The target is a universal stress protein from octopus, annotated as "in QAH/OAS sulfhydrylase 3' region, isoform X1"; the sequence may cover just one domain. The site spans a helical face, a neighbouring loop and an exposed strand edge.

Target sequence: MAQERTIVIAVDGSSDSEYAFNWTIENILKENDYLICAHCPEPMPLTTGDPVTISNQFKVIEDGVQHLIAKFAEILKKKSIKGKVLRLTGKPKEAIIAASKEEKANMIVTGTRGLGIVGRTILGSVSDYVAHNAQIPVVIVRKE

The starting design was a 64-residue minibinder: EFEIYDPKQLRKYLRSLLDEIIEYMKKRGGSKEEILDLIKEILSIIKNPRVAKEVLKEFEKIIQ

A model of the two together, with the target as the first chain:
């Protein structure tokens, strides 16, 4: 099966990210496009705590990541959208650009702002960085 | 076919995280046994048993 375009969309658990995802499916995505939902969780802080606290923090983060991955994977399956959900590592803004290059993406889609697993936004920093540094078309989807 | 997870990215993340945990535990005076127990507990949470087992073997060698 030949791919027409590969579109990378940065996703997290926020309503902004979910809006951007739905908007992309409705307004950008074509029948033969390949959609990559890329999620880059924030690094786990190791600044305080005993071993039990560290393992509990990791479990909370990992459960959140797995839940998010499963959510988007199910949506792609239900809508018969060709694609995958990709978990990235490192700094989210750099990781999204790197993934788009590795996957030979034709376009990057981001929302404006979202919340991470620990209440931190990754899309405000990601959208700004991607808009300035990506060498392919970037679509920034505002929720309003 | 549908790919949900990237084992290469997971291995990379786990190696980086576990290196930081080892450094942190050594600074607070943690024993080899305490460090290994924490690593095993973290890896038991991973839903990819092949990657978890692979990374555990790697770090057992490092800690010994």
């Amino acid at each position: 099966m030949a791919q027409e375009r590969t579109i990378v969309i940065a996703v997290d658990g926020s309503s902004d990210s979910e809006y951007a995802f739905n908007w992309t499916i409705e307004n950008i995505l074509k029948e033969n496009d390949y959609l990559i939902c890329a999620h880059c969780p924030e690094p786990m802080p190791l600044t305080t705590g005993d071993p039990v606290t560290i393992s509990n923090q990791f479990k909370v983060i990992e459960d959140g990541v797995q839940h998010l991955i499963a959510k988007f994977a199910e949506i792609l399956k239900k809508k018969s959208i060709k694609g995958k959900v990709l978990r990235l590592t490192g700094k989210p803004k750099e990781a999204i650009i790197a993934a788009s290059k590795e996957e030979k993406a034709n376009m990057i889609v981001t929302g404006t702002r979202g919340l991470g697993i620990v209440g931190r936004t990754i899309l405000g920093s990601v959208s700004d960085y991607v808009a300035h540094n990506a060498q392919i078309p970037v679509v920034i989807v505002r929720k309003e | 076919e549908f790919e949900i997870y990237d084992p290469k990215q997971l291995r990379k993340y786990l190696r980086s995280l576990l290196d930081e945990i080892i450094e942190y535990m050594k600074k607070r005076g943690g024993s080899k046994e305490e460090i290994l127990d924490l690593i095993k507990e973290i890896l038991s949470i991973i839903k990819n048993p092949r990657v978890a087992k692979e990374v555990l073997k790697e770090f057992e060698k490092i800690i010994q």

All structures and changes in binding here came from computation, not experiment. A script chose the binder mutations, and each variant was compared with the baseline, the best design up to that point.

## Round 1: Leu38

The first mutation put lysine in place of Leu38, a second-helix residue resting against the target's Pro51, Ile54 and Ser55. Predicted binding was reduced. Lysine hydrogen-bonded to Ser55 and the Pro51 backbone but lost Ile54, suggesting that polar bonds were a poor trade for hydrophobic packing.

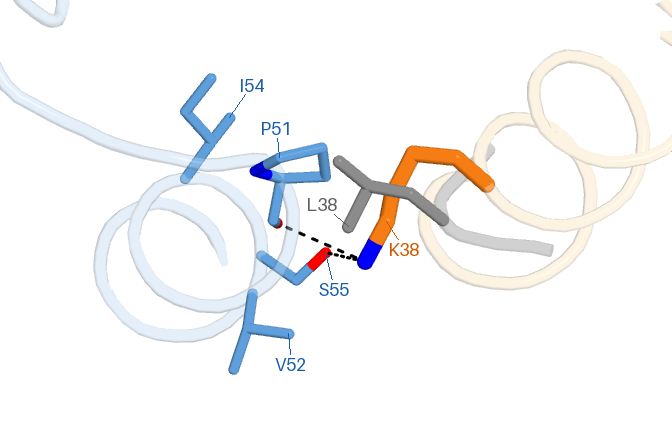
Lysine (orange) in place of Leu38 (gray), with the target's Pro51, Ile54 and Ser55 in blue. Each close-up shows one of several predicted models, with close polar atoms joined by dashes; the description keeps to bonds found in a majority of the models.

## Round 2: Leu38

Next came threonine in place of Leu38, facing the same three target residues. This reduced predicted binding too. Threonine touched only Ile54 and was probably too short to cover the patch.

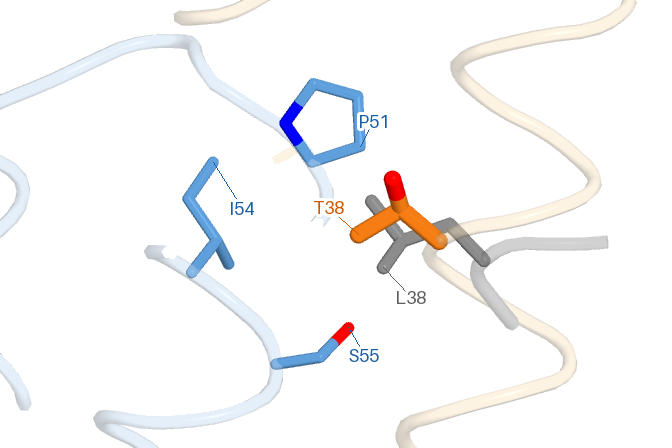
Threonine in place of Leu38, beside the target's Pro51, Ile54 and Ser55.

## Round 3: Ile21

This round tried proline in place of Ile21, which met the target's Leu46 from the first helix. Predicted binding was sharply reduced, and the binder could not be placed reliably. Proline lacks the backbone NH a helix needs, so it may have distorted this one.

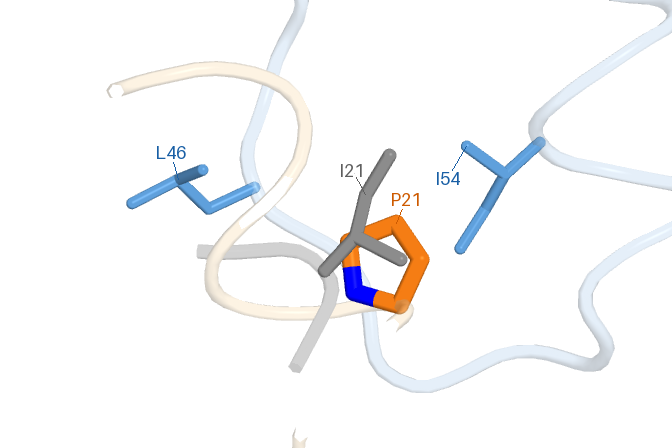
Proline in place of Ile21, with the target's Leu46 and Ile54.

## Round 4: Gln9

The first helix received tyrosine in place of Gln9, which had only grazed the target's Arg87, Leu88 and Thr89. Predicted binding improved, and Tyr9 joined the baseline. The ring lay against the target's Leu86, Leu88 and Glu103 and hydrogen-bonded to that glutamate. Tyrosine plausibly suited a greasy surface with a polar rim.

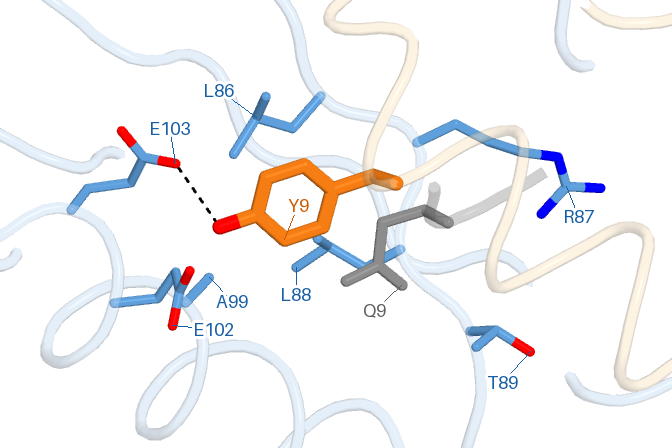
Tyrosine in place of Gln9, near the target's Leu86, Leu88 and Glu103.

## Round 5: Tyr24

Here the mutation was arginine in place of Tyr24, which touched the target's Ile54 and hydrogen-bonded to its Gly49 backbone. The result was reduced predicted binding. Arginine shifted to the target's Leu46, contacting it and bonding to its backbone. A flexible, charged side chain may have covered this loop less well than a ring.

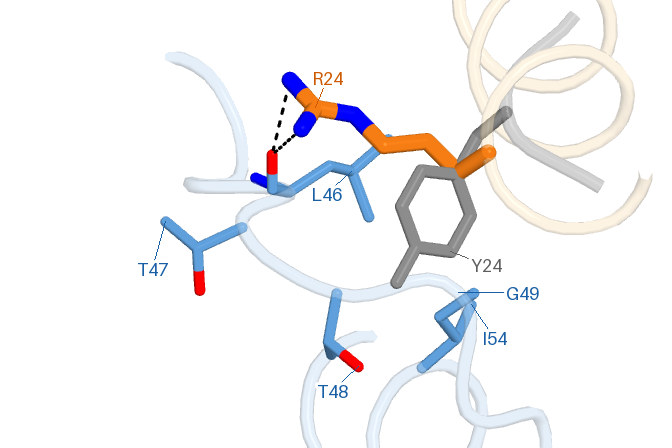
Arginine in place of Tyr24, by target residues Leu46 to Gly49 and Ile54.

## Round 6: Tyr9

With leucine in place of Tyr9, the mutation targeted the ring contacting the target's Leu86, Leu88 and Glu103. Predicted binding was reduced. Leucine only brushed the target's Leu86 and Arg87, so hydrophobicity alone apparently could not replace tyrosine's reach and hydroxyl.

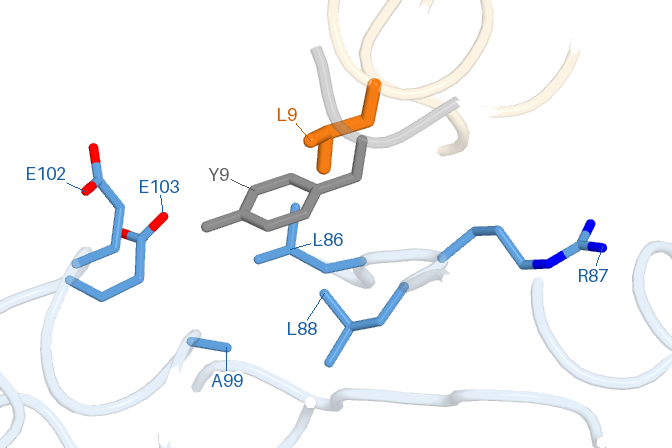
Leucine in place of Tyr9, near the target's Leu86, Arg87, Leu88 and Glu103.

## Round 7: Tyr24

This variant had isoleucine in place of Tyr24, the partner of the target's Gly49 and Ile54. Predicted binding was essentially unchanged, and tyrosine stayed. Isoleucine nestled along the target loop from Leu46 to Gly49, where packing seemingly offset the missing hydrogen bond.

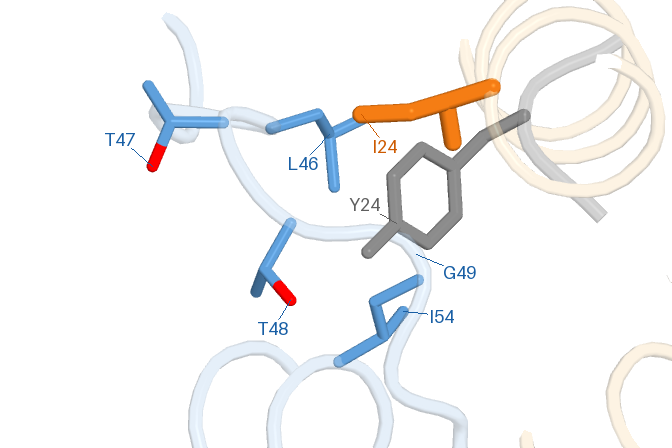
Isoleucine in place of Tyr24, by target residues Leu46 to Gly49 and Ile54.

## Round 8: Ile21

Tyrosine in place of Ile21 changed the side chain originally facing the target's Leu46. A large reduction in predicted binding followed. The ring reached the target's Met44, Leu46 and Ile54, while the binder's Arg28 lost a hydrogen bond to the target's Gly49 backbone. The extra bulk may have wedged the surfaces apart.

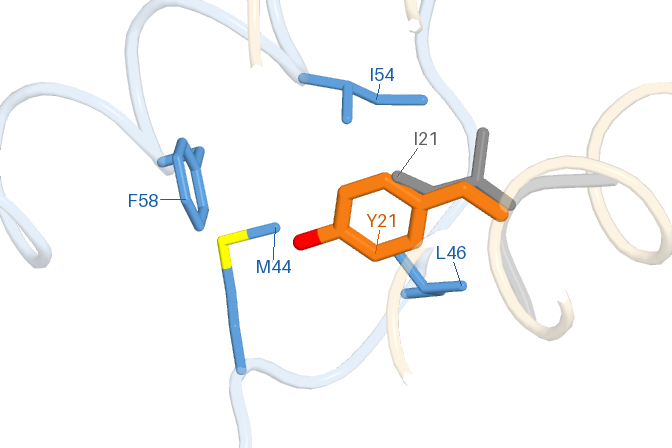
Tyrosine in place of Ile21, among the target's Met44, Leu46, Ile54 and Phe58.

## Round 9: Phe2, Tyr5 and Tyr13

Three mutations came together: aspartate in place of Phe2, methionine in place of Tyr5 and threonine in place of Tyr13. On the target, Phe2 had touched Lys77, Tyr5 Ile69, and Tyr13 Phe58, Thr89 and Arg87, hydrogen-bonding to the last. Predicted binding was greatly reduced.

Asp2 had no lasting partner, Met5 met Ile69 and Arg87, and Thr13 lost both Phe58 and the hydrogen bond. Removing aromatic surface was a plausible cause, but no single mutation could be blamed.

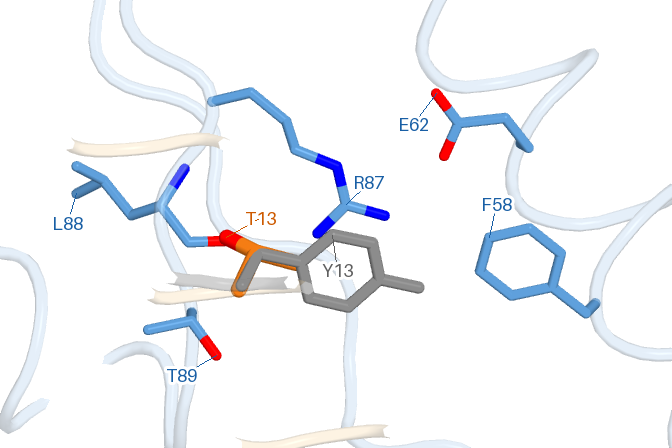
Threonine in place of Tyr13, near the target's Phe58, Arg87 and Thr89.

## Round 10: Lys47

A binder loop received leucine in place of Lys47, which had lightly touched the target's Gln66. This strongly reduced predicted binding. Leucine made no consistent target contact, and the small shifts elsewhere did not explain such a drop.

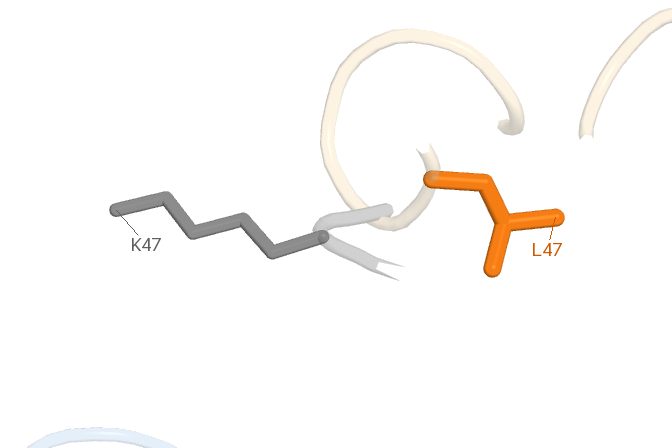
Leucine in place of Lys47, with the old binder overlaid on the new pose and no target residue near enough to draw.

## Round 11: Glu3, Glu41 and Ile42

This round combined lysine in place of Glu3, glutamine in place of Glu41 and aspartate in place of Ile42. Glu3 had made backbone hydrogen bonds with the target's Gly83 and Lys84, Glu41 had skimmed its Ser55, and Ile42 had leaned on its Phe58. Predicted binding was severely reduced, with no trustworthy bound arrangement. Burying aspartate against Phe58 could have been costly, though that mutation was never tested alone.

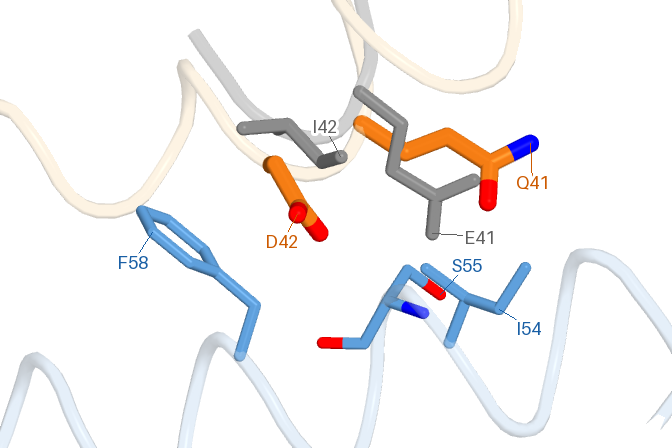
Aspartate in place of Ile42 and glutamine in place of Glu41, overlaid on the earlier pose beside the target's Ile54, Ser55 and Phe58.

## Round 12: Leu38

Lysine in place of Leu38 returned on the Tyr9 baseline, where leucine contacted the target's Pro51 and Ile54. This time predicted binding was heavily reduced. Lysine kept only Pro51, without its earlier hydrogen bonds, again suggesting that this patch disfavored a charged partner.

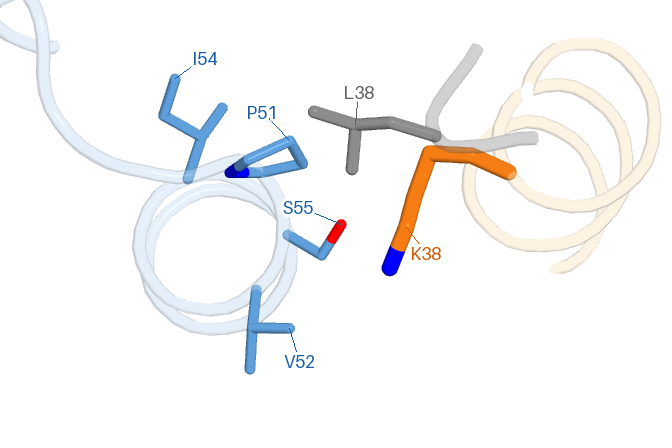
Lysine in place of Leu38, beside the target's Pro51, Ile54 and Ser55.

## Round 13: Glu3

The N-terminal segment received aspartate in place of Glu3, which lay against the target's Lys84 and paired with the Gly83 and Lys84 backbone. Predicted binding stayed about level, so Glu3 remained. Aspartate scarcely reached Lys84, but binder residues Ile4, Tyr5 and Asp6 gained contacts, perhaps compensating.

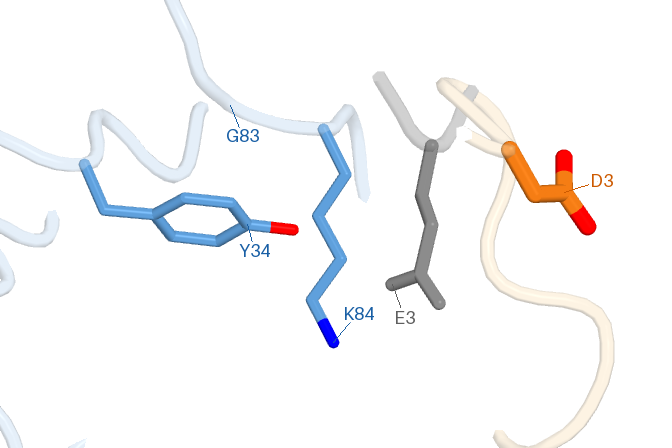
Aspartate in place of Glu3, near the target's Gly83 and Lys84.

## Round 14: Tyr13

Next was tryptophan in place of Tyr13, the first-helix residue touching the target's Phe58, Arg87 and Thr89 and hydrogen-bonding to Arg87. The mutation improved predicted binding and entered the baseline. Tryptophan kept Phe58 and Arg87, added the target's Pro41 and made a backbone hydrogen bond with Thr89. Its larger ring probably filled the space between helix and strand better.

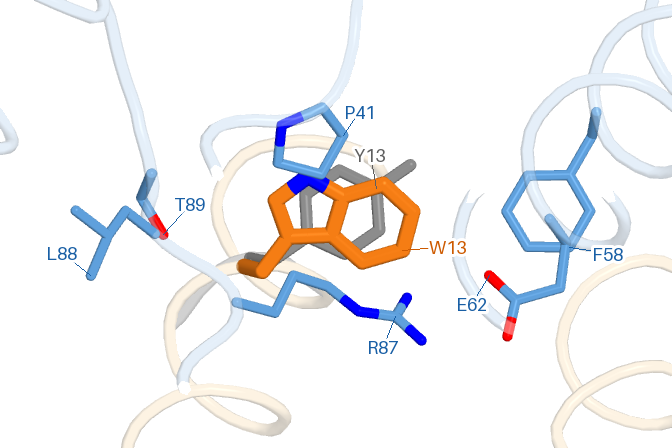
Tryptophan in place of Tyr13, among the target's Pro41, Phe58, Arg87 and Thr89.

## Round 15: Asp6, Lys8 and Glu41

This variant carried methionine in place of Asp6, alanine in place of Lys8 and arginine in place of Glu41. Asp6 had formed a salt bridge with the target's Lys84, touched its Leu86 and sat near its like-charged Glu103. Lys8 had bridged to the target's Glu102, and Glu41 had hydrogen-bonded to its Ser55. Predicted binding was reduced by a wide margin.

Met6 and Arg41 merely rested against Lys84 and Ser55, and Ala8 lost contact. The missing salt bridges and hydrogen bond probably mattered, though their effects could not be separated.

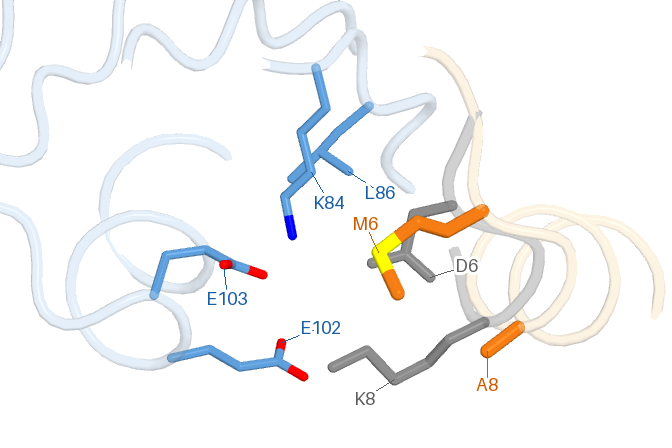
Methionine in place of Asp6 and alanine in place of Lys8, near the target's Lys84, Leu86, Glu102 and Glu103.

## Round 16: Phe2, Tyr5 and Ile45

The mutations were asparagine in place of Phe2, glutamate in place of Tyr5 and methionine in place of Ile45. Phe2 by now had no stable partner, Tyr5 touched the target's Ile69 and Ala73, and Ile45 met its Phe58, Lys59 and Glu62. Predicted binding improved, and all three were kept.

Glu5 retained Ile69 and formed a salt bridge with the target's Arg87, Met45 kept Phe58 and Lys59, and Asn2 remained free. The binder's Asp6 also gained a backbone hydrogen bond to the target's Val85. The salt bridge was an attractive explanation, but the gain belonged to the set.

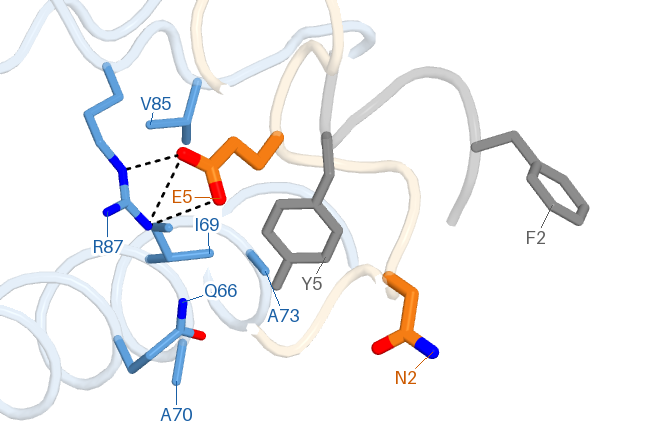
Glutamate in place of Tyr5 and asparagine in place of Phe2, with the target's Ile69, Ala73, Val85 and Arg87.

## The resulting design

The round 16 design was the best overall, carrying Asn2, Glu5, Tyr9, Trp13 and Met45. Its predicted binding was much improved over the start, with a confidently modelled interface.

Final sequence: ENEIEDPKYLRKWLRSLLDEIIEYMKKRGGSKEEILDLIKEILSMIKNPRVAKEVLKEFEKIIQ

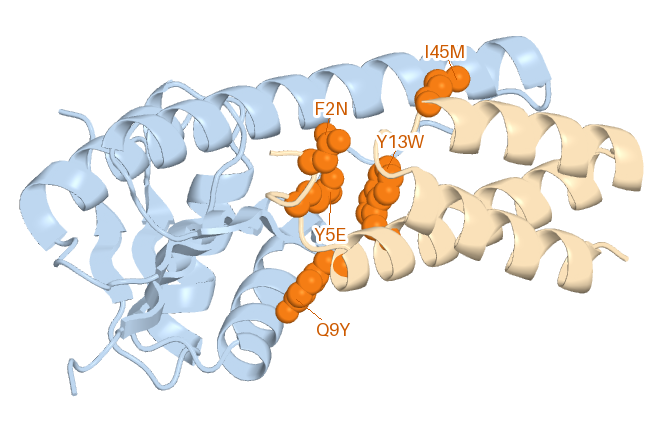
The final complex, with the target pale blue, the binder pale orange and side chains that differ from the start as orange spheres.

## What the target wants

The predictions favored large aromatics on the binder's first helix: tyrosine at 9 for the target's Leu86, Leu88 and Glu103, and tryptophan at 13 for its Pro41, Phe58 and Arg87. Around the target's Met44, Pro51 and Ile54, they favored medium-sized hydrophobics, namely binder Ile21 and Leu38. Position 24 accepted tyrosine or isoleucine, while binder Leu17, Ile42, Met45 and Ile46 surrounded the target's Phe58.

Near the strand edge, the best model paired backbones at the target's Val85 and matched charges: binder Glu5, Asp6 and Lys8 with target Arg87, Lys84 and Glu102. Evidence for those salt bridges came only from combined mutations.

The predictions argued against proline or tyrosine at binder position 21, lysine or threonine at 38, arginine at 24, leucine at 9 and, for unclear reasons, leucine at 47.